# Mutating an antibody against a bacterial DUF3768 protein

The target is a bacterial DUF3768 domain-containing protein.

Target sequence: MHDENATQMAALNGQARRSFDGCRVVITQGIQALGEASISSVLSAVRQFDAFTCDNDPFGEQDFGQITHDGHSIFWKFDYYDLDFTMHSPDPSDPSVTARILTVMLAEEY

Starting antibody Fv, with each chain numbered sequentially: VH: EVQLQQSGAELVKPGASVKLSCTSSGFNIENQAIQWVKQRPEEGLEWIGRIILLLGILKYDPKFQGKATITVDTSSNTAYLQLNSLTSEDTALYYCTRGGIRSRIAFAYWGQGTLVTVSA VL: DIQMTQSPASLSASVGETVTITCRASGNIGNYLSWFQQKQGKSPQLLVYSASYLADGVPSRFSGSGSGTQYSLKINSLQPEDFGTYYCQHYYSTSITFGGGTKLEIK

The predicted pose of the binder on its target:
């Protein structure tokens, strides 16, 4: 069971991940090197991700996941900054004070 | 295995500069938040600043503006901390650190530390 | 900016005792608080994050608690390897702030 804050985080993260709205999407050099068609397929798979479990999402915030594309292991993850990108967001459950970053990377780059 | 290997101890004179290194293995340094922390025996731990190349972020604690310069060389997978205009107050152990996969964990991995001694 | 006051500054205890270390923030920090252990000659190691969650590999005798401005680290059944210095850390302000530390000595 997750608290109300985790449920709100999962809703915000899920909406942002599915729409790419309400976050800045960043792809690493390893993802860029896959080529345009593969990048498009990877981003589509990230938007469609729904394989959350107690093991891989222990806090229920839906802030990290792993996918496989053409034999590559790929991570996606959220990070939360204040609006000036100085510190961690003062309240990641409040979009008005949060810069939400969705990063997509090869697992080997992590 | 994620590792952060820091350069060896430095003995330097007041007014000089020093450049400390932090070489990463097991990950690509440009994709991580790399942070530096100062520790003096009776002053505890002080955050110096953070670089995240992927996001174009470089931030310093106001106390270290002008004192510290953080850079990264991606070809050698190494972060650097340069300290300028050294005084006895800069004598300390300096750590580099990296965060974890989840945003909640800002200081998941630590280097072994580099001792800087400023002595006339 | 948020100031962190950690107490006590030092503490002596016997093996098997239960000890509690506290960290007080000058304002509400929303559970964005971590606890670190530093053994002499070693780098700090994460014990607790988000006020109450144990880092991987940390023994269950450690527990974190608190909310708002008051936070605690509790060590049940103190072991010889628990000797060292403990720091709280917060990153809810314009800078990352550490507490002043608590040196735990075994009697």

All structures and binding outcomes here are computer predictions, not measurements.

## Variant 1: heavy 32, light 94

Our calculations indicate that phenylalanine in place of heavy Gln32, with leucine in place of light Thr94, disfavors complex formation. The new ring keeps glutamine's contact with target Tyr110 and adds Met105 and Glu109, while the leucine stays peripheral. However, heavy Asn28 no longer rests against target Glu109, nor heavy Arg102 against target Phe59, which may offset those gains. The starting design stays.

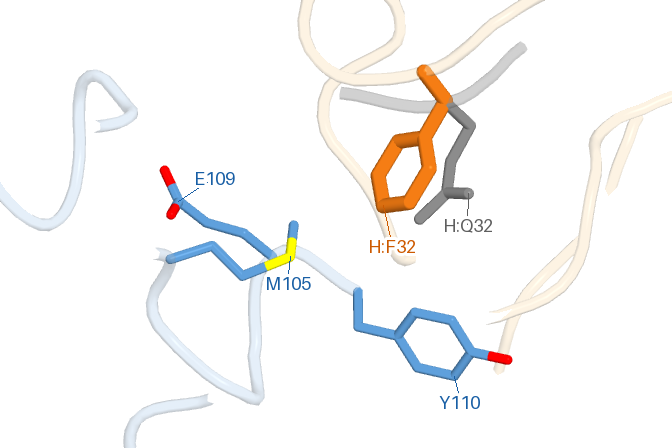
Phenylalanine in place of heavy Gln32 near target Met105, Glu109 and Tyr110, with the old side chain gray, the new one orange and target residues blue. Each close-up shows one of several predicted models, with close polar atoms joined by dashes; the text goes by what most predictions agree on, which may be fewer bonds.

## Variant 2: heavy 98 and 103, light 49

With glycine in place of both heavy Arg98 and heavy Ser103, and aspartate in place of light Tyr49, the modelled interaction loses a great deal of strength. Arg98 lies against the target's last residue, Tyr110, and hydrogen-bonds to it; glycine does neither. Position 103 swaps a hydrogen bond to target His88 for a backbone bond to Tyr80, light 49 moves from target Phe59 to His88, and the antibody shifts. Any of these could contribute, and none of the mutations is kept.

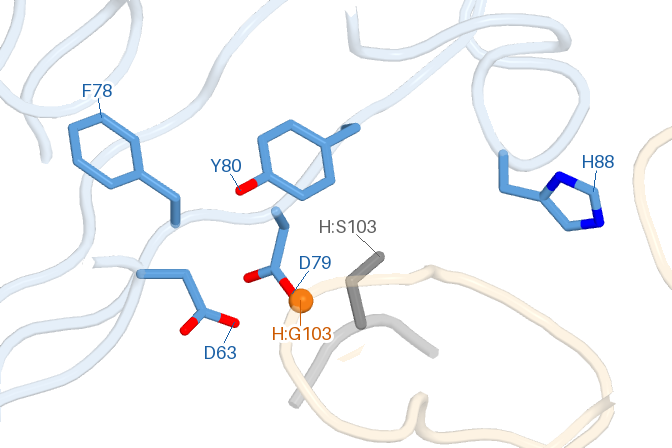
Glycine in place of heavy Ser103, with target Asp79, Tyr80 and His88.

## Variant 3: heavy 27 and 100, light 53 and 91

Serine in place of heavy Phe27, asparagine in place of heavy Gly100, and phenylalanine in place of both light Tyr53 and light Tyr91 are expected to weaken the complex. The light rings still meet target Phe59 and His88 without their hydroxyls, and heavy 100 remains marginal. The clearest loss, and a possible cause, is at heavy 27, where little serine only grazes target Tyr110. The starting design stands.

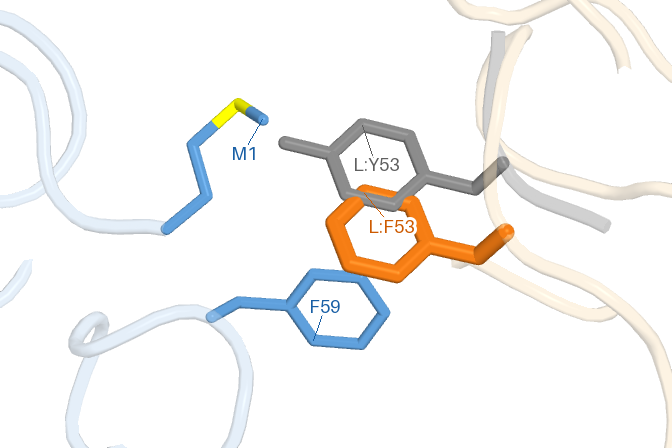
Phenylalanine in place of light Tyr53, with target Met1 and Phe59.

## Variant 4: heavy 101, light 95

Next comes threonine in place of heavy Ile101, with lysine in place of light Ser95. This binder is predicted to bind more weakly than the best design so far. Isoleucine, in heavy CDR3, nestles among target Phe64, Lys77 and Tyr110. Threonine adds a hydrogen bond to Tyr110 but lets go of the other two, and heavy Arg98 loses part of its hold on Tyr110. The lysine hardly reaches the target, suggesting that the aromatic site prefers a larger, greasier residue. Both mutations are dropped.

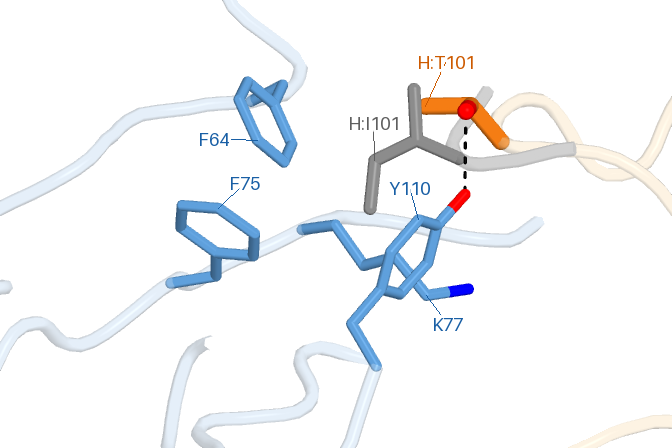
Threonine in place of heavy Ile101, with target Phe64, Lys77 and Tyr110.

## Variant 5: heavy 31 and 98, light 92

Against the best design so far, the variant with phenylalanine in place of heavy Asn31, leucine in place of heavy Arg98 and tryptophan in place of light Tyr92 ranks far lower for predicted binding. Phe31 adds contact with target Glu109, but heavy Asn28 loses its backbone bond there. Trp92 stays against target Pro90 without tyrosine's hydrogen bond. Leu98, like glycine earlier, fails to hold target Tyr110, hinting that arginine's reach and hydrogen-bond donors matter. Nothing carries forward.

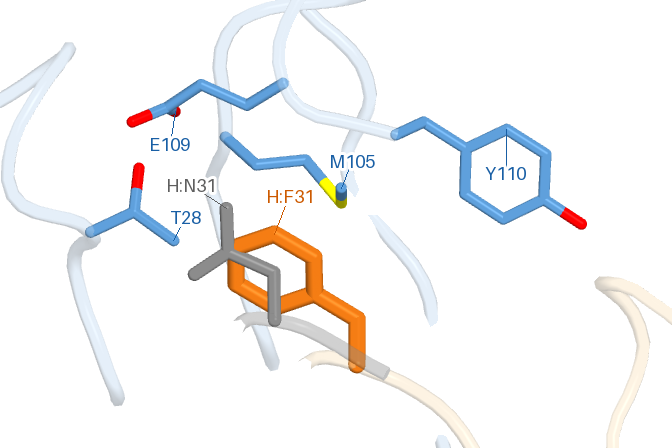
Phenylalanine in place of heavy Asn31, with target Thr28, Met105, Glu109 and Tyr110.

## Variant 6: heavy 28, light 91

Our calculations indicate that valine in place of heavy Asn28, with isoleucine in place of light Tyr91, favors complex formation. Valine keeps the hydrogen bond to target Glu109, which runs between backbones and needs no polar side chain. Isoleucine takes over the contact with target His88. Light Ser50 gains contact with target Phe59, while light Tyr92 loses its bond to target Pro90. These small changes do not clearly explain the gain. This becomes the best design so far.

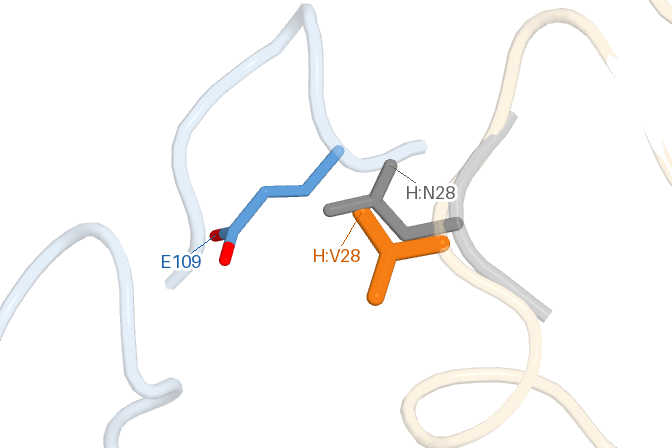
Valine in place of heavy Asn28, beside target Glu109.

## Variant 7: heavy 99 and 106, light 93

With aspartate in place of heavy Gly99, tryptophan in place of heavy Ala106 and threonine in place of light Ser93, the modelled interaction gains strength. Alanine makes no lasting contact, whereas tryptophan's broad ring reaches Met87 and His88 in a target loop. Heavy Ile101 also gains a backbone hydrogen bond to target Lys77. Asp99 and Thr93 only skim the target, so tryptophan is a plausible contributor, though it is not tested alone. All three carry forward.

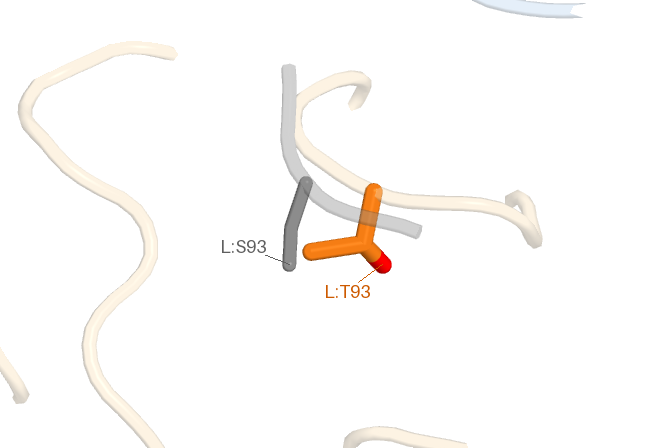
Threonine in place of light Ser93, with the old binder laid onto the new pose and no target residue close enough to draw.

## Variant 8: heavy 27 and 54, light 49

Isoleucine in place of heavy Phe27, asparagine in place of heavy Leu54 and arginine in place of light Tyr49 are expected to weaken the complex greatly. Arg49 settles against target Phe59, but Ile27 leaves target Tyr110 and polar Asn54 gives up leucine's hydrophobic contact with Val26, on a target strand. Heavy Arg98 and Ile101 also lose hydrogen bonds, so the damage seems spread out. Variant 7 remains the best design so far.

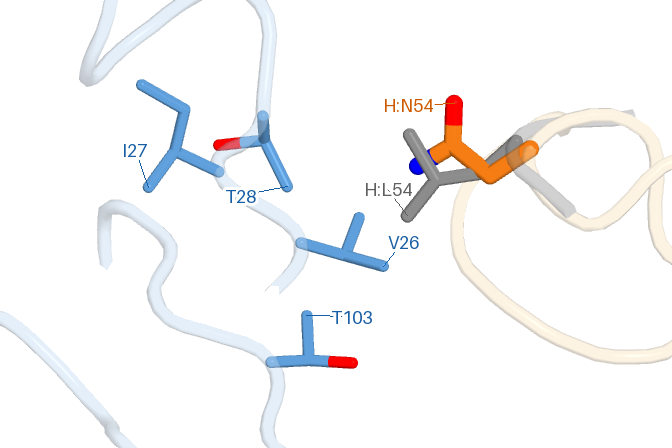
Asparagine in place of heavy Leu54, with target Val26, Ile27 and Thr28.

## Variant 9: heavy 27, 32, 50 and 106

This heavy chain has lysine in place of Phe27, isoleucine in place of Gln32, glutamine in place of Arg50 and methionine in place of Trp106. It is predicted to bind about as strongly as the best design so far. Lys27 takes over heavy Val28's backbone bond to target Glu109, while Ile32 and Gln50 preserve contacts with target Tyr110 and Thr86. Met106 loses tryptophan's contacts, perhaps offset by heavy Tyr109 newly bonding to target Tyr110. So neither Phe27 nor Trp106 looks indispensable, but we stay with variant 7.

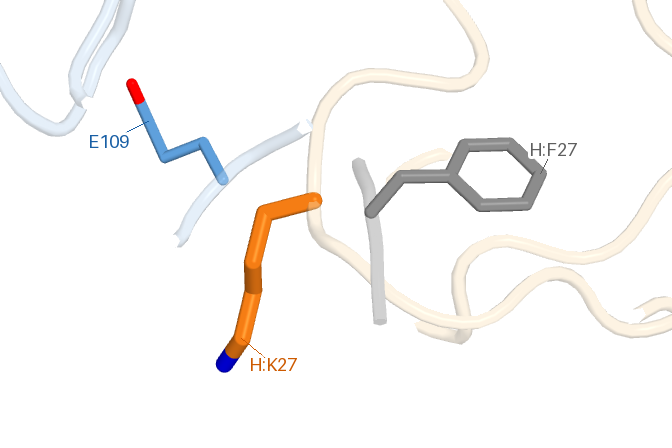
Lysine in place of heavy Phe27 near target Glu109, with the old binder laid onto the new pose.

## Variant 10: heavy 101 and 104, light 30 and 94

Leucine in place of heavy Ile101, valine in place of heavy Arg104, asparagine in place of light Gly30 and tyrosine in place of light Thr94 together rank higher for predicted binding. Unlike threonine, leucine keeps hydrophobic contact with target Phe64 as well as Tyr110. Valine leaves target Phe59 and Glu61 for His88, but heavy Arg102 picks up the salt bridge to Glu61. The light mutations make only glancing contacts, although nearby light Tyr32 now engages target Ser89 and Pro90. The gain may come from this reshuffling, and all four mutations join the best design so far.

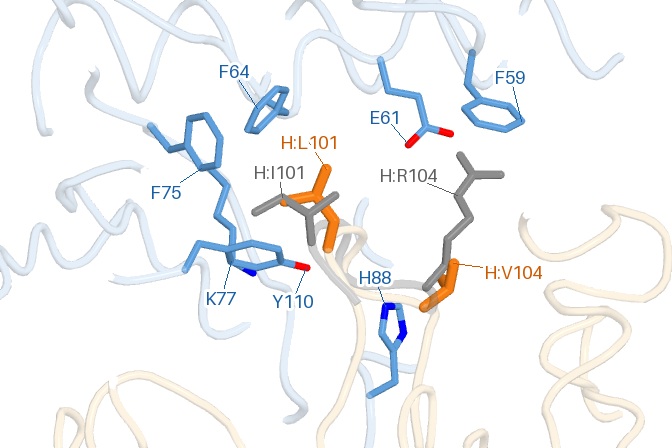
Leucine in place of heavy Ile101 and valine in place of heavy Arg104, with target Glu61, Phe64, His88 and Tyr110.

## Variant 11: light 94 and 95

Our calculations indicate that phenylalanine in place of light Tyr94, with proline in place of light Ser95, is roughly neutral toward complex formation. Phenylalanine sits more firmly against target Thr86 and Met87, while proline loses serine's faint contact with Met87. This stretch of light CDR3 appears tolerant. Neither mutation is kept.

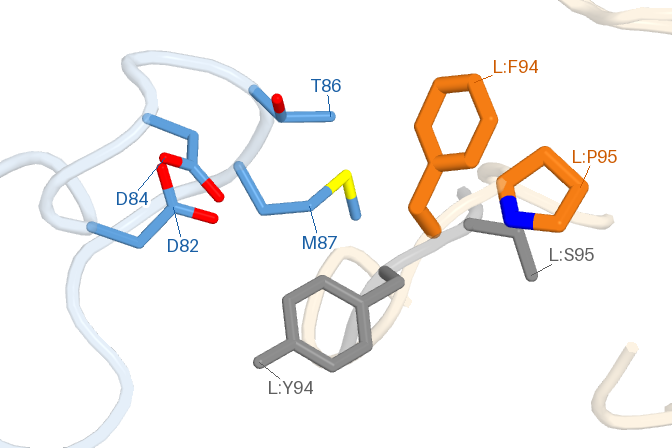
Phenylalanine in place of light Tyr94 and proline in place of light Ser95, with target Thr86 and Met87.

## Variant 12: heavy 27, light 53 and 92

With glutamine in place of heavy Phe27, phenylalanine in place of light Tyr53 and glycine in place of light Tyr92, the modelled interaction loses strength. Gln27 makes closer contact with target Tyr110, and Phe53 still meets target Phe59. But glycine has no ring to lay against target Pro90, and heavy Arg98 loses its hydrogen bonds to Tyr110. Either loss could explain the decline. We keep variant 10.

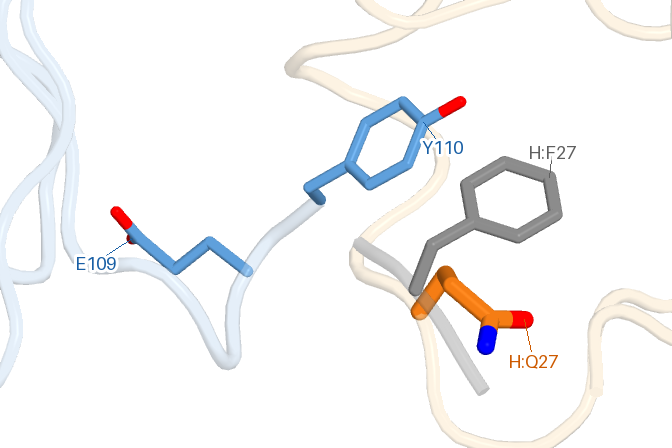
Glutamine in place of heavy Phe27, with target Glu109 and Tyr110.

## Variant 13: heavy 27 and 31

Methionine in place of heavy Phe27, with arginine in place of heavy Asn31, is expected to weaken the complex substantially. Met27 stays peripheral. Arg31 retains asparagine's contacts with target Thr28 and Met105, reaches Gln29 and forms a salt bridge with Glu109, while heavy Leu54 slips off target Thr28. These contacts do not account for so large a drop, a reminder that a new salt bridge guarantees nothing. Both mutations are discarded.

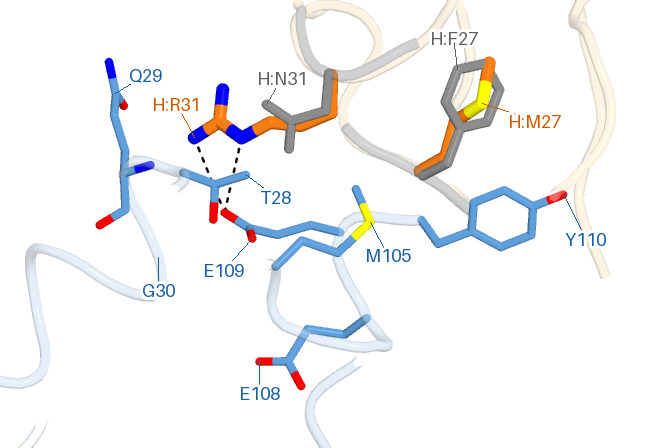
Arginine in place of heavy Asn31 and methionine in place of heavy Phe27, with target Thr28, Gln29, Met105 and Glu109.

## Variant 14: heavy 27 and 31, light 94 and 96

Here we have glutamate in place of heavy Phe27, isoleucine in place of heavy Asn31, phenylalanine in place of light Tyr94 and leucine in place of light Ile96. This binder is predicted to bind more weakly than the best design so far. The light contacts hardly change, Glu27 leans on target Tyr110, and Ile31 adds target Glu109. Yet heavy Arg98 again loses its hydrogen bonds to Tyr110, perhaps disturbed by the new side chains at this end of the interface. Variant 10 stays.

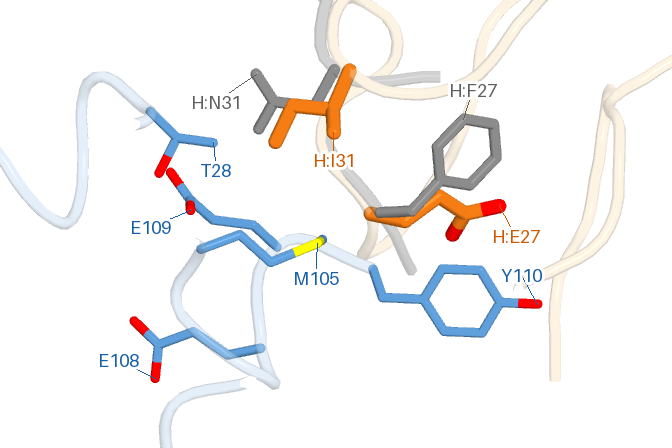
Isoleucine in place of heavy Asn31 and glutamate in place of heavy Phe27, with target Thr28, Met105, Glu109 and Tyr110.

## Variant 15: heavy 57, light 95

Tryptophan in place of heavy Ile57, with methionine in place of light Ser95, ranks about level with the best design so far for predicted binding. The larger ring extends isoleucine's contact with target Phe85 to target Tyr81 and Ile101, while methionine stays at the fringe. There seems to be room here, but little reward for filling it. Neither mutation is adopted.

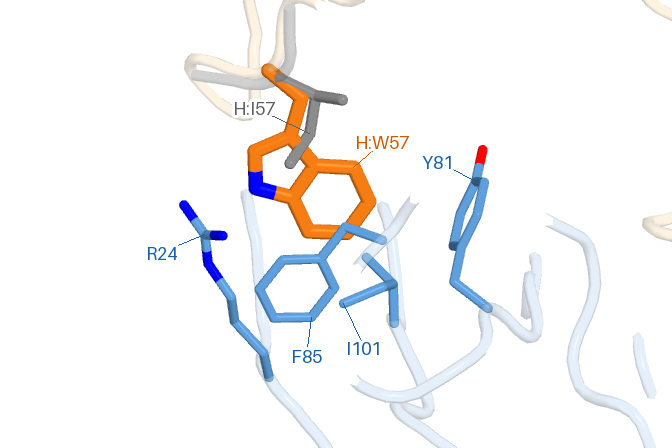
Tryptophan in place of heavy Ile57, with target Tyr81, Phe85 and Ile101.

## What this target wants

Variant 10 is the best overall, with predicted binding far better than the starting design's. It carries heavy Val28, Asp99, Leu101, Val104 and Trp106, and light Asn30, Ile91, Thr93 and Tyr94.

Final sequence: VH: EVQLQQSGAELVKPGASVKLSCTSSGFVIENQAIQWVKQRPEEGLEWIGRIILLLGILKYDPKFQGKATITVDTSSNTAYLQLNSLTSEDTALYYCTRDGLRSVIWFAYWGQGTLVTVSA VL: DIQMTQSPASLSASVGETVTITCRASGNINNYLSWFQQKQGKSPQLLVYSASYLADGVPSRFSGSGSGTQYSLKINSLQPEDFGTYYCQHIYTYSITFGGGTKLEIK

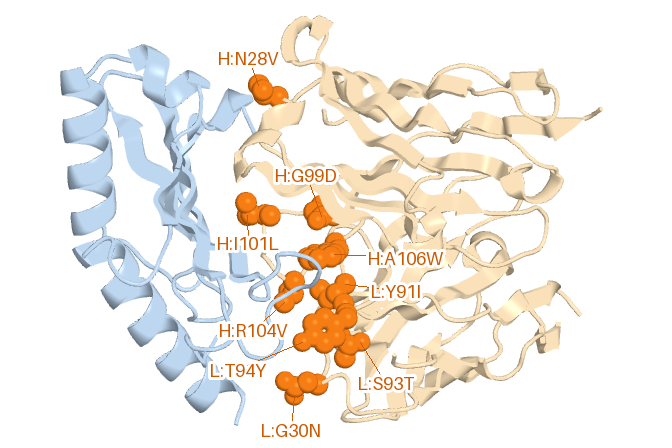
The final complex, with the target pale blue, the binder pale orange and side chains that differ from the start as orange spheres.

Mutations always came in groups, so these lessons are inferences. The predictions favor a hold on target Tyr110, with arginine at heavy 98 supplying hydrogen bonds and leucine or isoleucine at heavy 101 reaching across to target Phe64. Heavy Arg102, never mutated, pairs its positive charge with target Glu61 and Asp63.

They also favor largely nonpolar cover for the target loop from Met87 to Pro90: heavy Val104 and Trp106, light Ile91 and Ile96, and tyrosine rings at light 32 and 92, with heavy Ser103 hydrogen-bonding to target His88. Aliphatic residues at heavy 54 and 55 suit target Val26. Heavy 57 and light 94 and 95 look more permissive.

The predictions argue against removing heavy Arg98 or disturbing its hydrogen bonds, and against small polar residues at heavy 54 or 101. Every variant that puts a charge at light 49 or replaces heavy Asn31 also fares worse, even when the new side chain makes extra contacts.